The target is the Cyanophage baseplate Pam3 plug gp18 domain-containing protein from Asaia, or possibly one domain of it.

Target sequence: MTGIIPLTATPYQTLNIVLDGQNIRLDVQQRRTGVYLNVWLNDVQVVAGALALTDTYIVRAAYLGLPGDFAFIDLQGSDDPDYSGFGTRWFLFYSGA

Starting minibinder: DIDKKKFKKAMQKALKIAAEKGFSGISEDIYEELRKEAPEEAKGIKNEEDFFEFIDEMLKILNQ

Here is the predicted structure of the unmutated complex.
């Protein structure tokens, strides 16, 4: 399963999604230094506090058991994401196996 | 030699068009625009699966 994960323009959100048959909880949090992601695979946290950089896959390690990876894409430039632009400027892309 | 900026602009343009449609009903208009901007890399894009595979490939290139 590959596509865009819809986000709301809010400083904190938690999404519960099924990706490639796996239960994924995704926590997207705006801090002063940037947007950070936490990821749980089947209720086990596998990513903790990963800083979101534009055009960069976040997980980068297939051995973590995740079926795919996440990346933010800036539609207007090359800046790292900010919560105010979710849904209009920065989009979260998921690429599965 | 691949021009990373050209690929990124093509990706951004295609995603902007897709976002205007809410990422539902991605259509031939988007694929045609991609093929104009990156003809060698996008010539095989014919459906939504190919489109997202193009995005994945571009992300990998941009991170090399």
């Amino acid at each position: 399963m590959t596509g865009i994960i819809p986000l709301t323009a809010t400083p904190y959100q938690t999404l519960n999604i099924v990706l490639d048959g796996q239960n994924i909880r995704l926590d997207v949090q705006q801090r002063r230094t940037g947007v950070y992601l936490n990821v749980w695979l089947n209720d086990v946290q596998v990513v903790a506090g990963a800083l979101a950089l534009t055009d960069t896959y976040i997980v980068r390690a297939a051995y973590l058991g995740l079926p795919g990876d996440f990346a933010f894409i800036d539609l207007q430039g090359s800046d790292d994401p900010d919560y105010s632009g979710f849904g209009t400027r920065w989009f979260l892309f998921y690429s599965g196996a | 030699d691949i021009d990373k900026k050209k690929f990124k602009k093509a990706m951004q343009k295609a995603l902007k068009i897709a976002a205007e449609k809410g990422f539902s009903g991605i259509s031939e208009d988007i694929y045609e625009e991609l093929r104009k901007e990156a003809p060698e890399e996008a010539k095989g894009i014919k459906n939504e699966e190919d489109f997202f595979e193009f995005i994945d490939e571009m992300l990998k290139i941009l991170n090399q």

Every structure and every effect on binding described here is predicted by computation, not measured.

## Round 1: position 19

We begin in the binder's first helix, with phenylalanine in place of Ala19, which rests against the target's Phe91. The variant is predicted to bind more weakly.

The new ring still meets Phe91, but the binder's Phe23 no longer does, and its Asp56 lets go of the target's Tyr57 and Phe93. The larger side chain probably displaces a useful neighbour. The starting design remains our template, the best design so far.

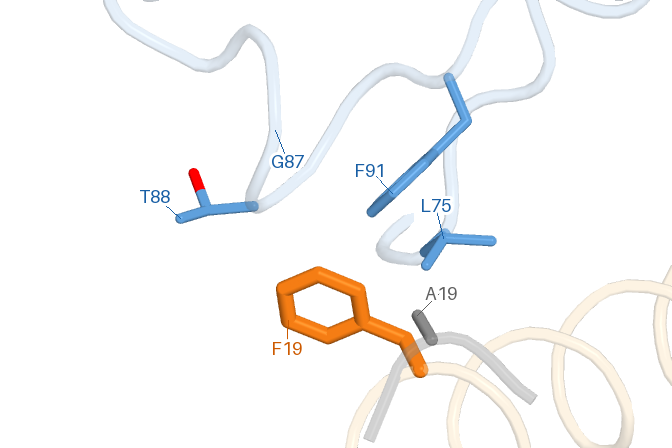
Phenylalanine (orange) in place of Ala19 (gray), with the target's Leu75, Gly87, Thr88 and Phe91 in blue. In every panel, a dashed line is a polar contact in that particular model; the text follows the consensus of the predictions, so the two can differ.

## Round 2: position 52

In the third helix, we try tryptophan in place of Phe52, which lies against the target's Thr2, Gly3 and Phe93. By the model, this design is more likely to bind.

Tryptophan keeps those partners and also reaches Ile4. Glycine has no side chain, so the strand around Gly3 plausibly leaves room for a broader ring to cover more nonpolar surface. Trp52 joins the template.

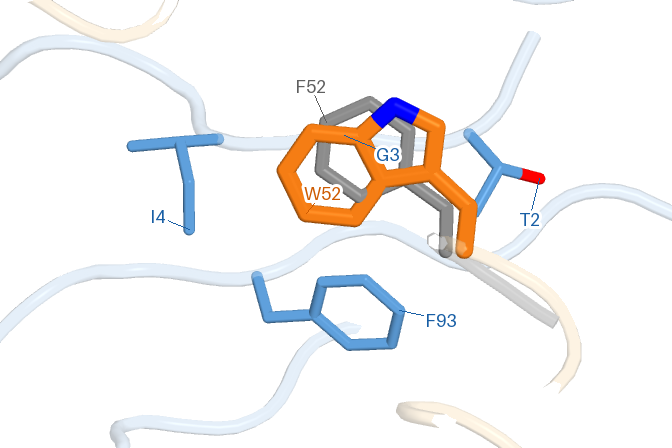
Tryptophan in place of Phe52, with the target's Thr2, Gly3, Ile4 and Phe93.

## Round 3: position 15

Now consider tryptophan in place of Leu15, a first-helix residue that nestles against the target's Ile73 and Leu75. The result is a large predicted loss.

The model cannot place this binder reliably, so there are no new contacts to read. Perhaps a space that suits leucine cannot take a rigid double ring. We keep Leu15.

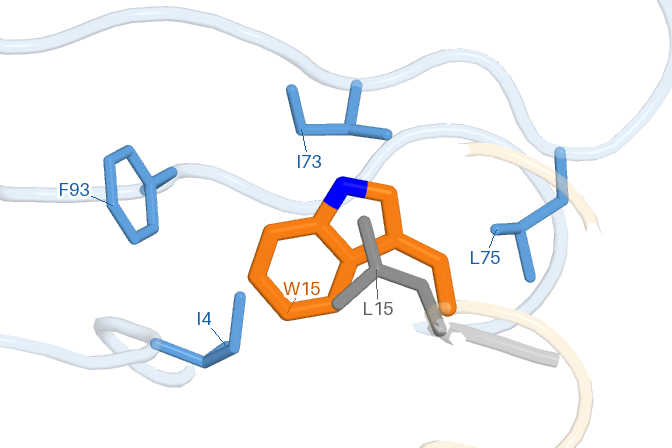
Tryptophan in place of Leu15, with the target's Ile4, Ile73, Leu75 and Phe93.

## Round 4: position 12

One turn away, the change is tyrosine in place of Gln12. This glutamine hydrogen-bonds to the backbone of the target's Asp74 and Gly77 and touches Leu75. The model rates the variant less likely to bind.

Tyrosine keeps the bond to Asp74 and finds another to the target's Asp55, but gives up Gly77 and Leu75, while the binder's Met11 loses Ile73. A slim, flexible amide seems to fit this loop's backbone better than a ring does. Gln12 stays.

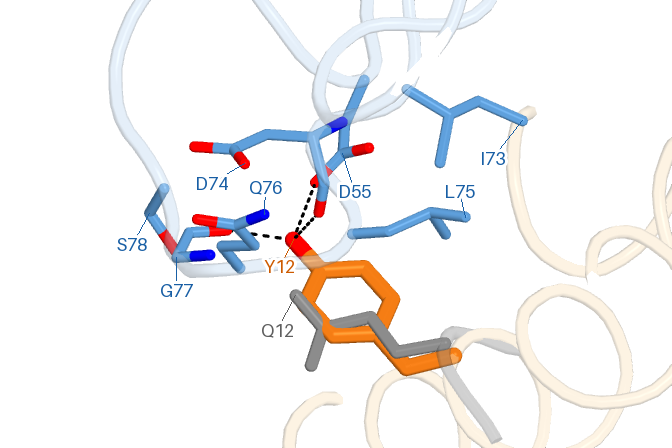
Tyrosine in place of Gln12, with the target's Asp55 and the stretch from Ile73 to Ser78.

## Round 5: position 31

In the second helix, we put leucine in place of Tyr31, which has no lasting contact with the target. This design is predicted to bind more tightly.

Leucine makes no such contact either, yet hydrogen bonds appear elsewhere, from the binder's Lys8 to the backbone of the target's Asp74, and from Trp52 to that of Thr2. The effect is presumably indirect, perhaps through how the helices settle together. We carry Leu31 forward.

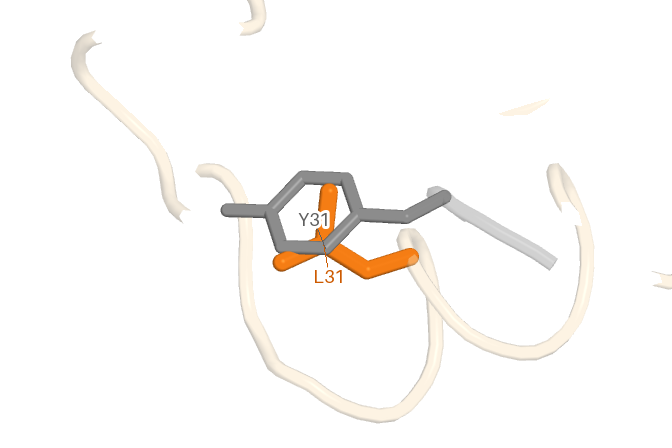
Leucine in place of Tyr31, with the old binder laid onto the new pose and no target residue close enough to draw.

## Round 6: positions 15 and 56

Here we have valine in place of Leu15 and glutamate in place of Asp56. The leucine touches the target's Ile73 and Leu75, while the aspartate, in the third helix, hydrogen-bonds to the target's Tyr57 and Ser95. Together they give a predicted loss.

Valine keeps leucine's partners and adds Phe91. Glutamate keeps Ser95, trades Tyr57 for Thr2, and lies against Phe93. Meanwhile the binder's Lys8 loses its bond to Asp74, and its Lys16 comes away from Leu75. A looser hold on that stretch of the target may be the cost, but we cannot assign it to either change. Neither is kept.

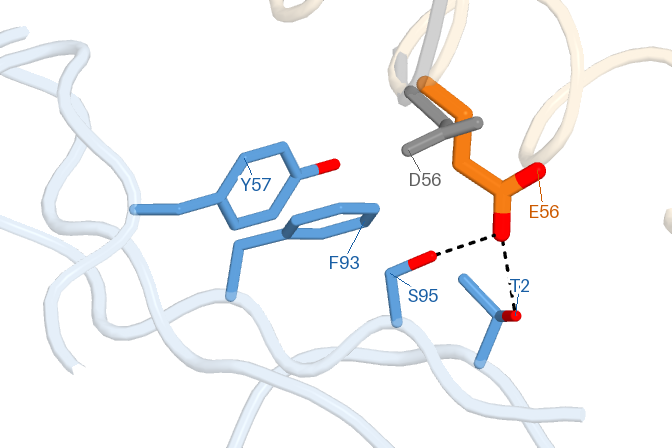
Glutamate in place of Asp56, with the target's Thr2, Tyr57, Phe93 and Ser95.

## Round 7: position 63

At the end of the third helix, take leucine in place of Asn63, whose amide hydrogen-bonds to the backbone of the target's Asp55. The variant is predicted to bind far more weakly.

Leucine lies against the target's Asp55, Thr56 and Tyr57, but its side chain cannot hydrogen-bond. The binder's Lys8 also loses its bond to Asp74, and its Gln12 slips off Leu75. Covering a polar backbone without offering it a partner is a likely penalty. The template keeps Asn63.

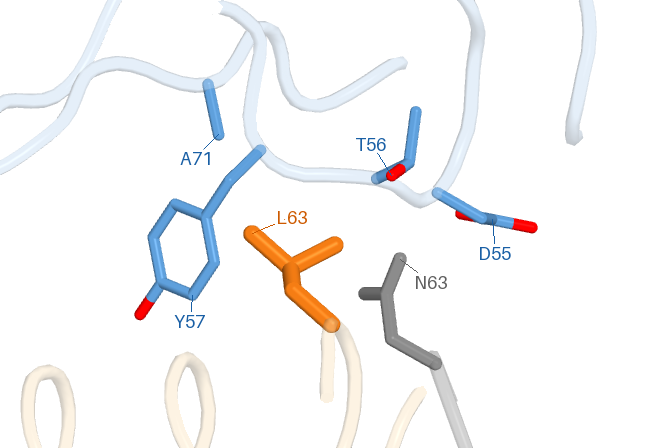
Leucine in place of Asn63, with the target's Asp55, Thr56, Tyr57 and Ala71.

## Round 8: position 59

Next comes methionine in place of Leu59, a third-helix residue in contact with the target's Asp55, Tyr57, Ile73 and Phe93. The model predicts a gain.

Methionine has the same partners, and the binder's Asn63 now touches Tyr57 and bonds to its backbone, although Trp52 and Asp56 lose their bonds to the target's Thr2 and Tyr57, respectively. An unbranched, flexible chain may fill this site while letting the helix end sit more snugly. Met59 enters the template.

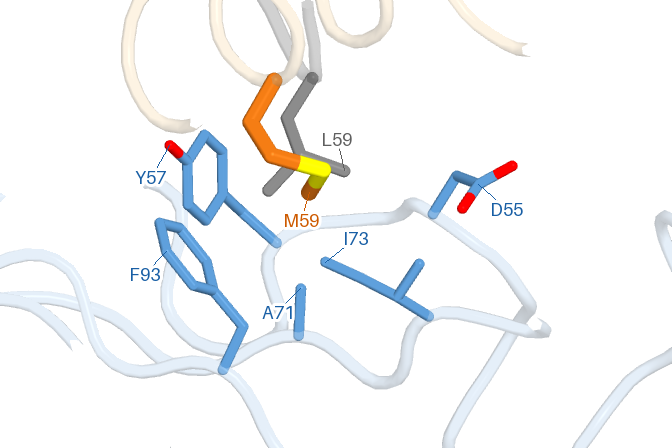
Methionine in place of Leu59, with the target's Asp55, Tyr57, Ala71, Ile73 and Phe93.

## Round 9: position 25

In the loop after the first helix, we try proline in place of Gly25, which does not steadily touch the target. Predicted binding is essentially unchanged.

Proline also stays clear of the target. It restricts the backbone far more than glycine does, and the loop apparently tolerates that. The template stays as it is.

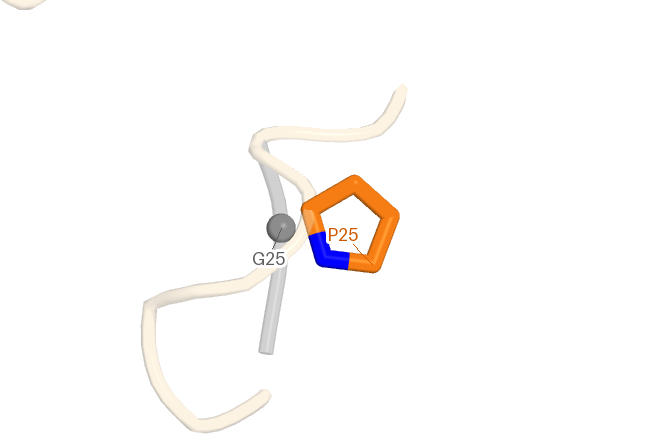
Proline in place of Gly25, with no target residue near enough to show.

## Round 10: positions 7 and 25

This round pairs alanine in place of Phe7, in the first helix, with proline in place of Gly25 again. Neither original residue has a stable contact with the target. The pair makes binding more likely, by the model.

The new residues do not engage the target either, so contacts offer no explanation. Since proline alone made little difference, the gain seems to come from alanine, alone or in combination with it. Both go into the template.

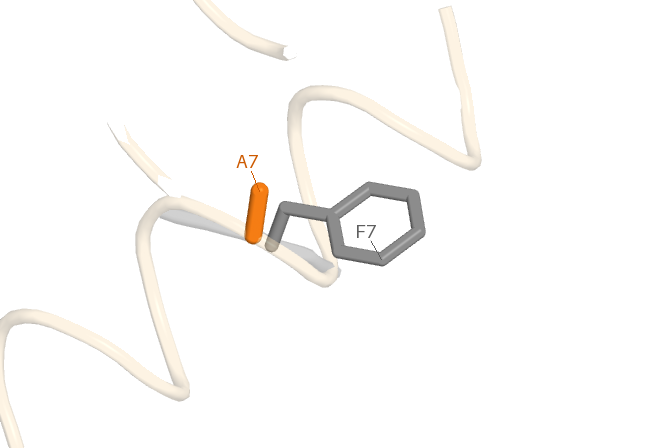
Alanine in place of Phe7, with no target residue within drawing range.

## Round 11: position 63

We return to the helix end with glycine in place of Asn63, which now bonds to the backbone of the target's Asp55 and Tyr57 and leans on Tyr57. Weaker binding is predicted.

Glycine has no steady hold on the target, and the bonds regained by the binder's Trp52 and Asp56 do not make up for that. Both leucine and glycine have now fared worse here, which suggests that the amide's backbone bonding is what matters. We retain Asn63.

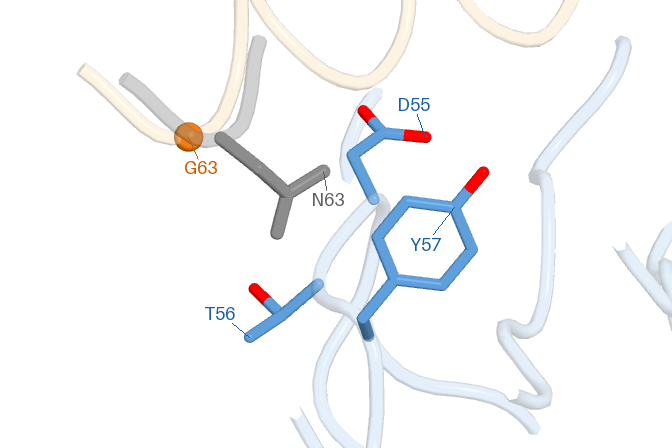
Glycine in place of Asn63, with the target's Asp55, Thr56 and Tyr57.

## Round 12: position 56

What about glycine in place of the binder's Asp56, which at this point hydrogen-bonds to the target's Ser95? By the model, the design is about as likely to bind as before.

Glycine only grazes the target's Phe93, and the bond to Ser95 is gone. That bond seems to be worth little, perhaps because water can serve the serine equally well. The template is unchanged.

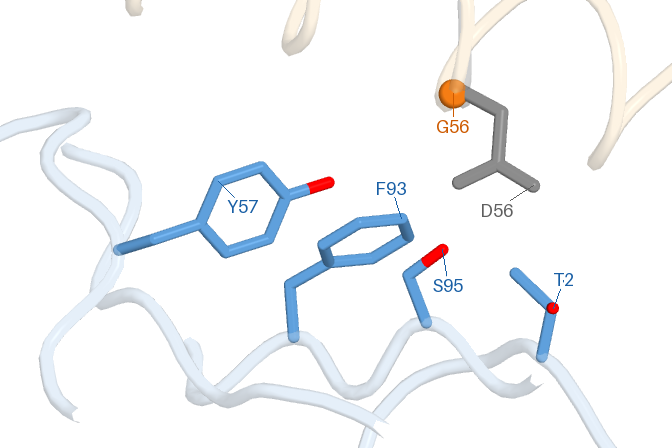
Glycine in place of Asp56, with the target's Thr2, Tyr57, Phe93 and Ser95.

## Round 13: position 55

Next door, we put leucine in place of the binder's Ile55, which presses against the target's Phe93. The outcome is a predicted loss.

Leucine still touches Phe93, but the binder's Trp52 loses that ring and its Lys8 loses the bond to Asp74, despite new contacts elsewhere. These isomers branch at different points, and that difference in shape may be enough to shift the neighbours. Ile55 remains.

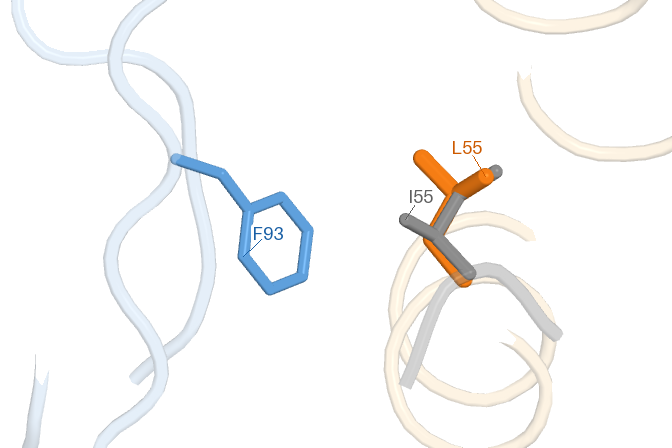
Leucine in place of Ile55, beside the target's Phe93.

## Round 14: positions 12 and 15

Back in the first helix, we combine arginine in place of Gln12 with asparagine in place of Leu15. The glutamine bonds to the backbone of the target's Asp74 and Gly77, the leucine touches Ile73, and both meet Leu75. This design is far less likely to bind, by the model.

No dependable pose emerges. Arginine may be too long for the backbone bonds, and asparagine too polar for a greasy patch, but their effects cannot be separated. Both changes are dropped.

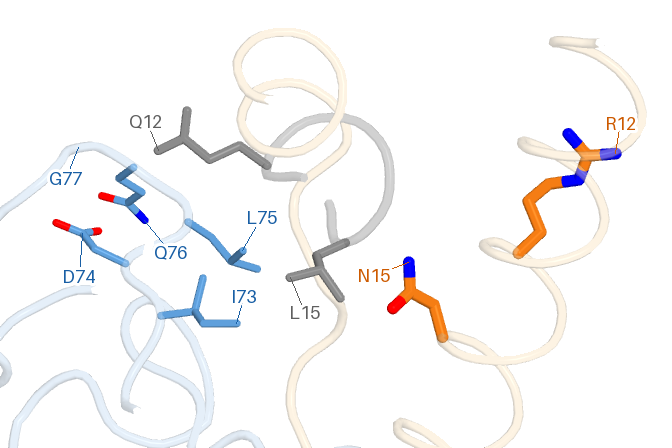
Arginine in place of Gln12 and asparagine in place of Leu15, with the variant laid onto the earlier design's pose beside the target's Ile73 through Gly77.

## Round 15: position 23

In the loop after the first helix, the change is valine in place of Phe23, which sits against the target's Ile4 and Phe91. The variant is predicted to bind more weakly.

Valine reaches the same residues, so the list of partners does not explain the loss. It probably covers less of them, and it cannot make ring-to-ring contact with Phe91. We keep Phe23.

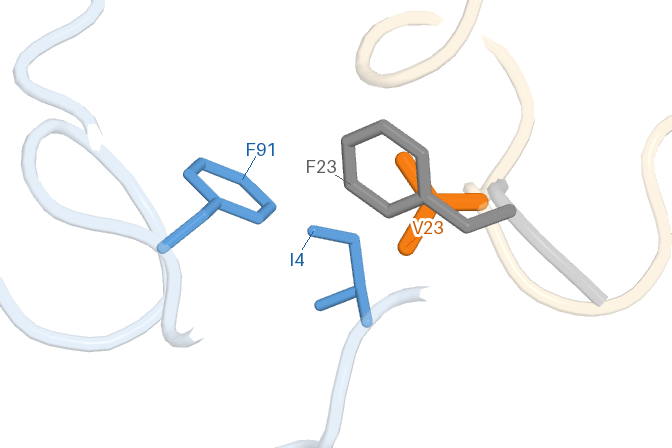
Valine in place of Phe23, with the target's Ile4 and Phe91.

## Round 16: position 59

Now we try glutamine in place of Met59, which touches the target's Asp55, Tyr57, Ile73 and Phe93. The predicted loss is large.

Glutamine keeps Tyr57 and Phe93 and picks up Ala71, but loses Asp55 and Ile73, and the binder's Asn63 no longer bonds to the Asp55 backbone. Glutamine is about as long as methionine, so polarity is the likely trouble, in a site that also accepts leucine. Met59 stays.

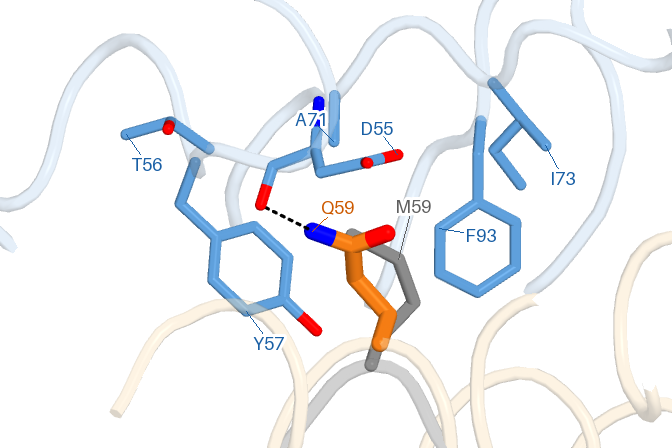
Glutamine in place of Met59, with the target's Asp55, Thr56, Tyr57, Ala71, Ile73 and Phe93.

## What this target asks of a binder

The best design carries Ala7, Pro25, Leu31, Trp52 and Met59. It has a confidently modelled interface and is predicted to bind far more tightly than the starting design.

Final sequence: DIDKKKAKKAMQKALKIAAEKGFSPISEDILEELRKEAPEEAKGIKNEEDFWEFIDEMMKILNQ

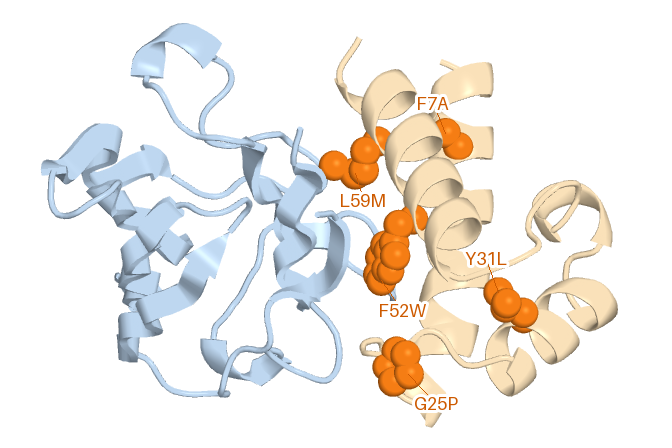
The final complex, with the target pale blue, the binder pale orange and the side chains that differ from the start as orange spheres.

The predictions favor a closely fitted nonpolar face over the target's strands. On the binder, that means tryptophan at 52 over Thr2, Gly3, Ile4 and Phe93, methionine at 59 between Tyr57, Ile73 and Phe93, and isoleucine at 55 against Phe93. It also means phenylalanine at 23 against Ile4 and Phe91, and leucine at 15 against Ile73 and Leu75.

Around this face, they favor amides that bond to the target's backbone: the binder's Gln12 to Asp74 and Gly77, and its Asn63 to Asp55 and Tyr57. The binder's Lys8, never varied, adds a salt bridge to Asp55, while its Asp56 seems dispensable. Smaller side chains at 7 and 31, away from the target, appear to help indirectly, the former tested only alongside Pro25.

The changes to avoid, by these predictions, are bulky rings at 12, 15 or 19, a small side chain at 23, leucine at 55, a polar side chain at 59, and removal of the amide at 63.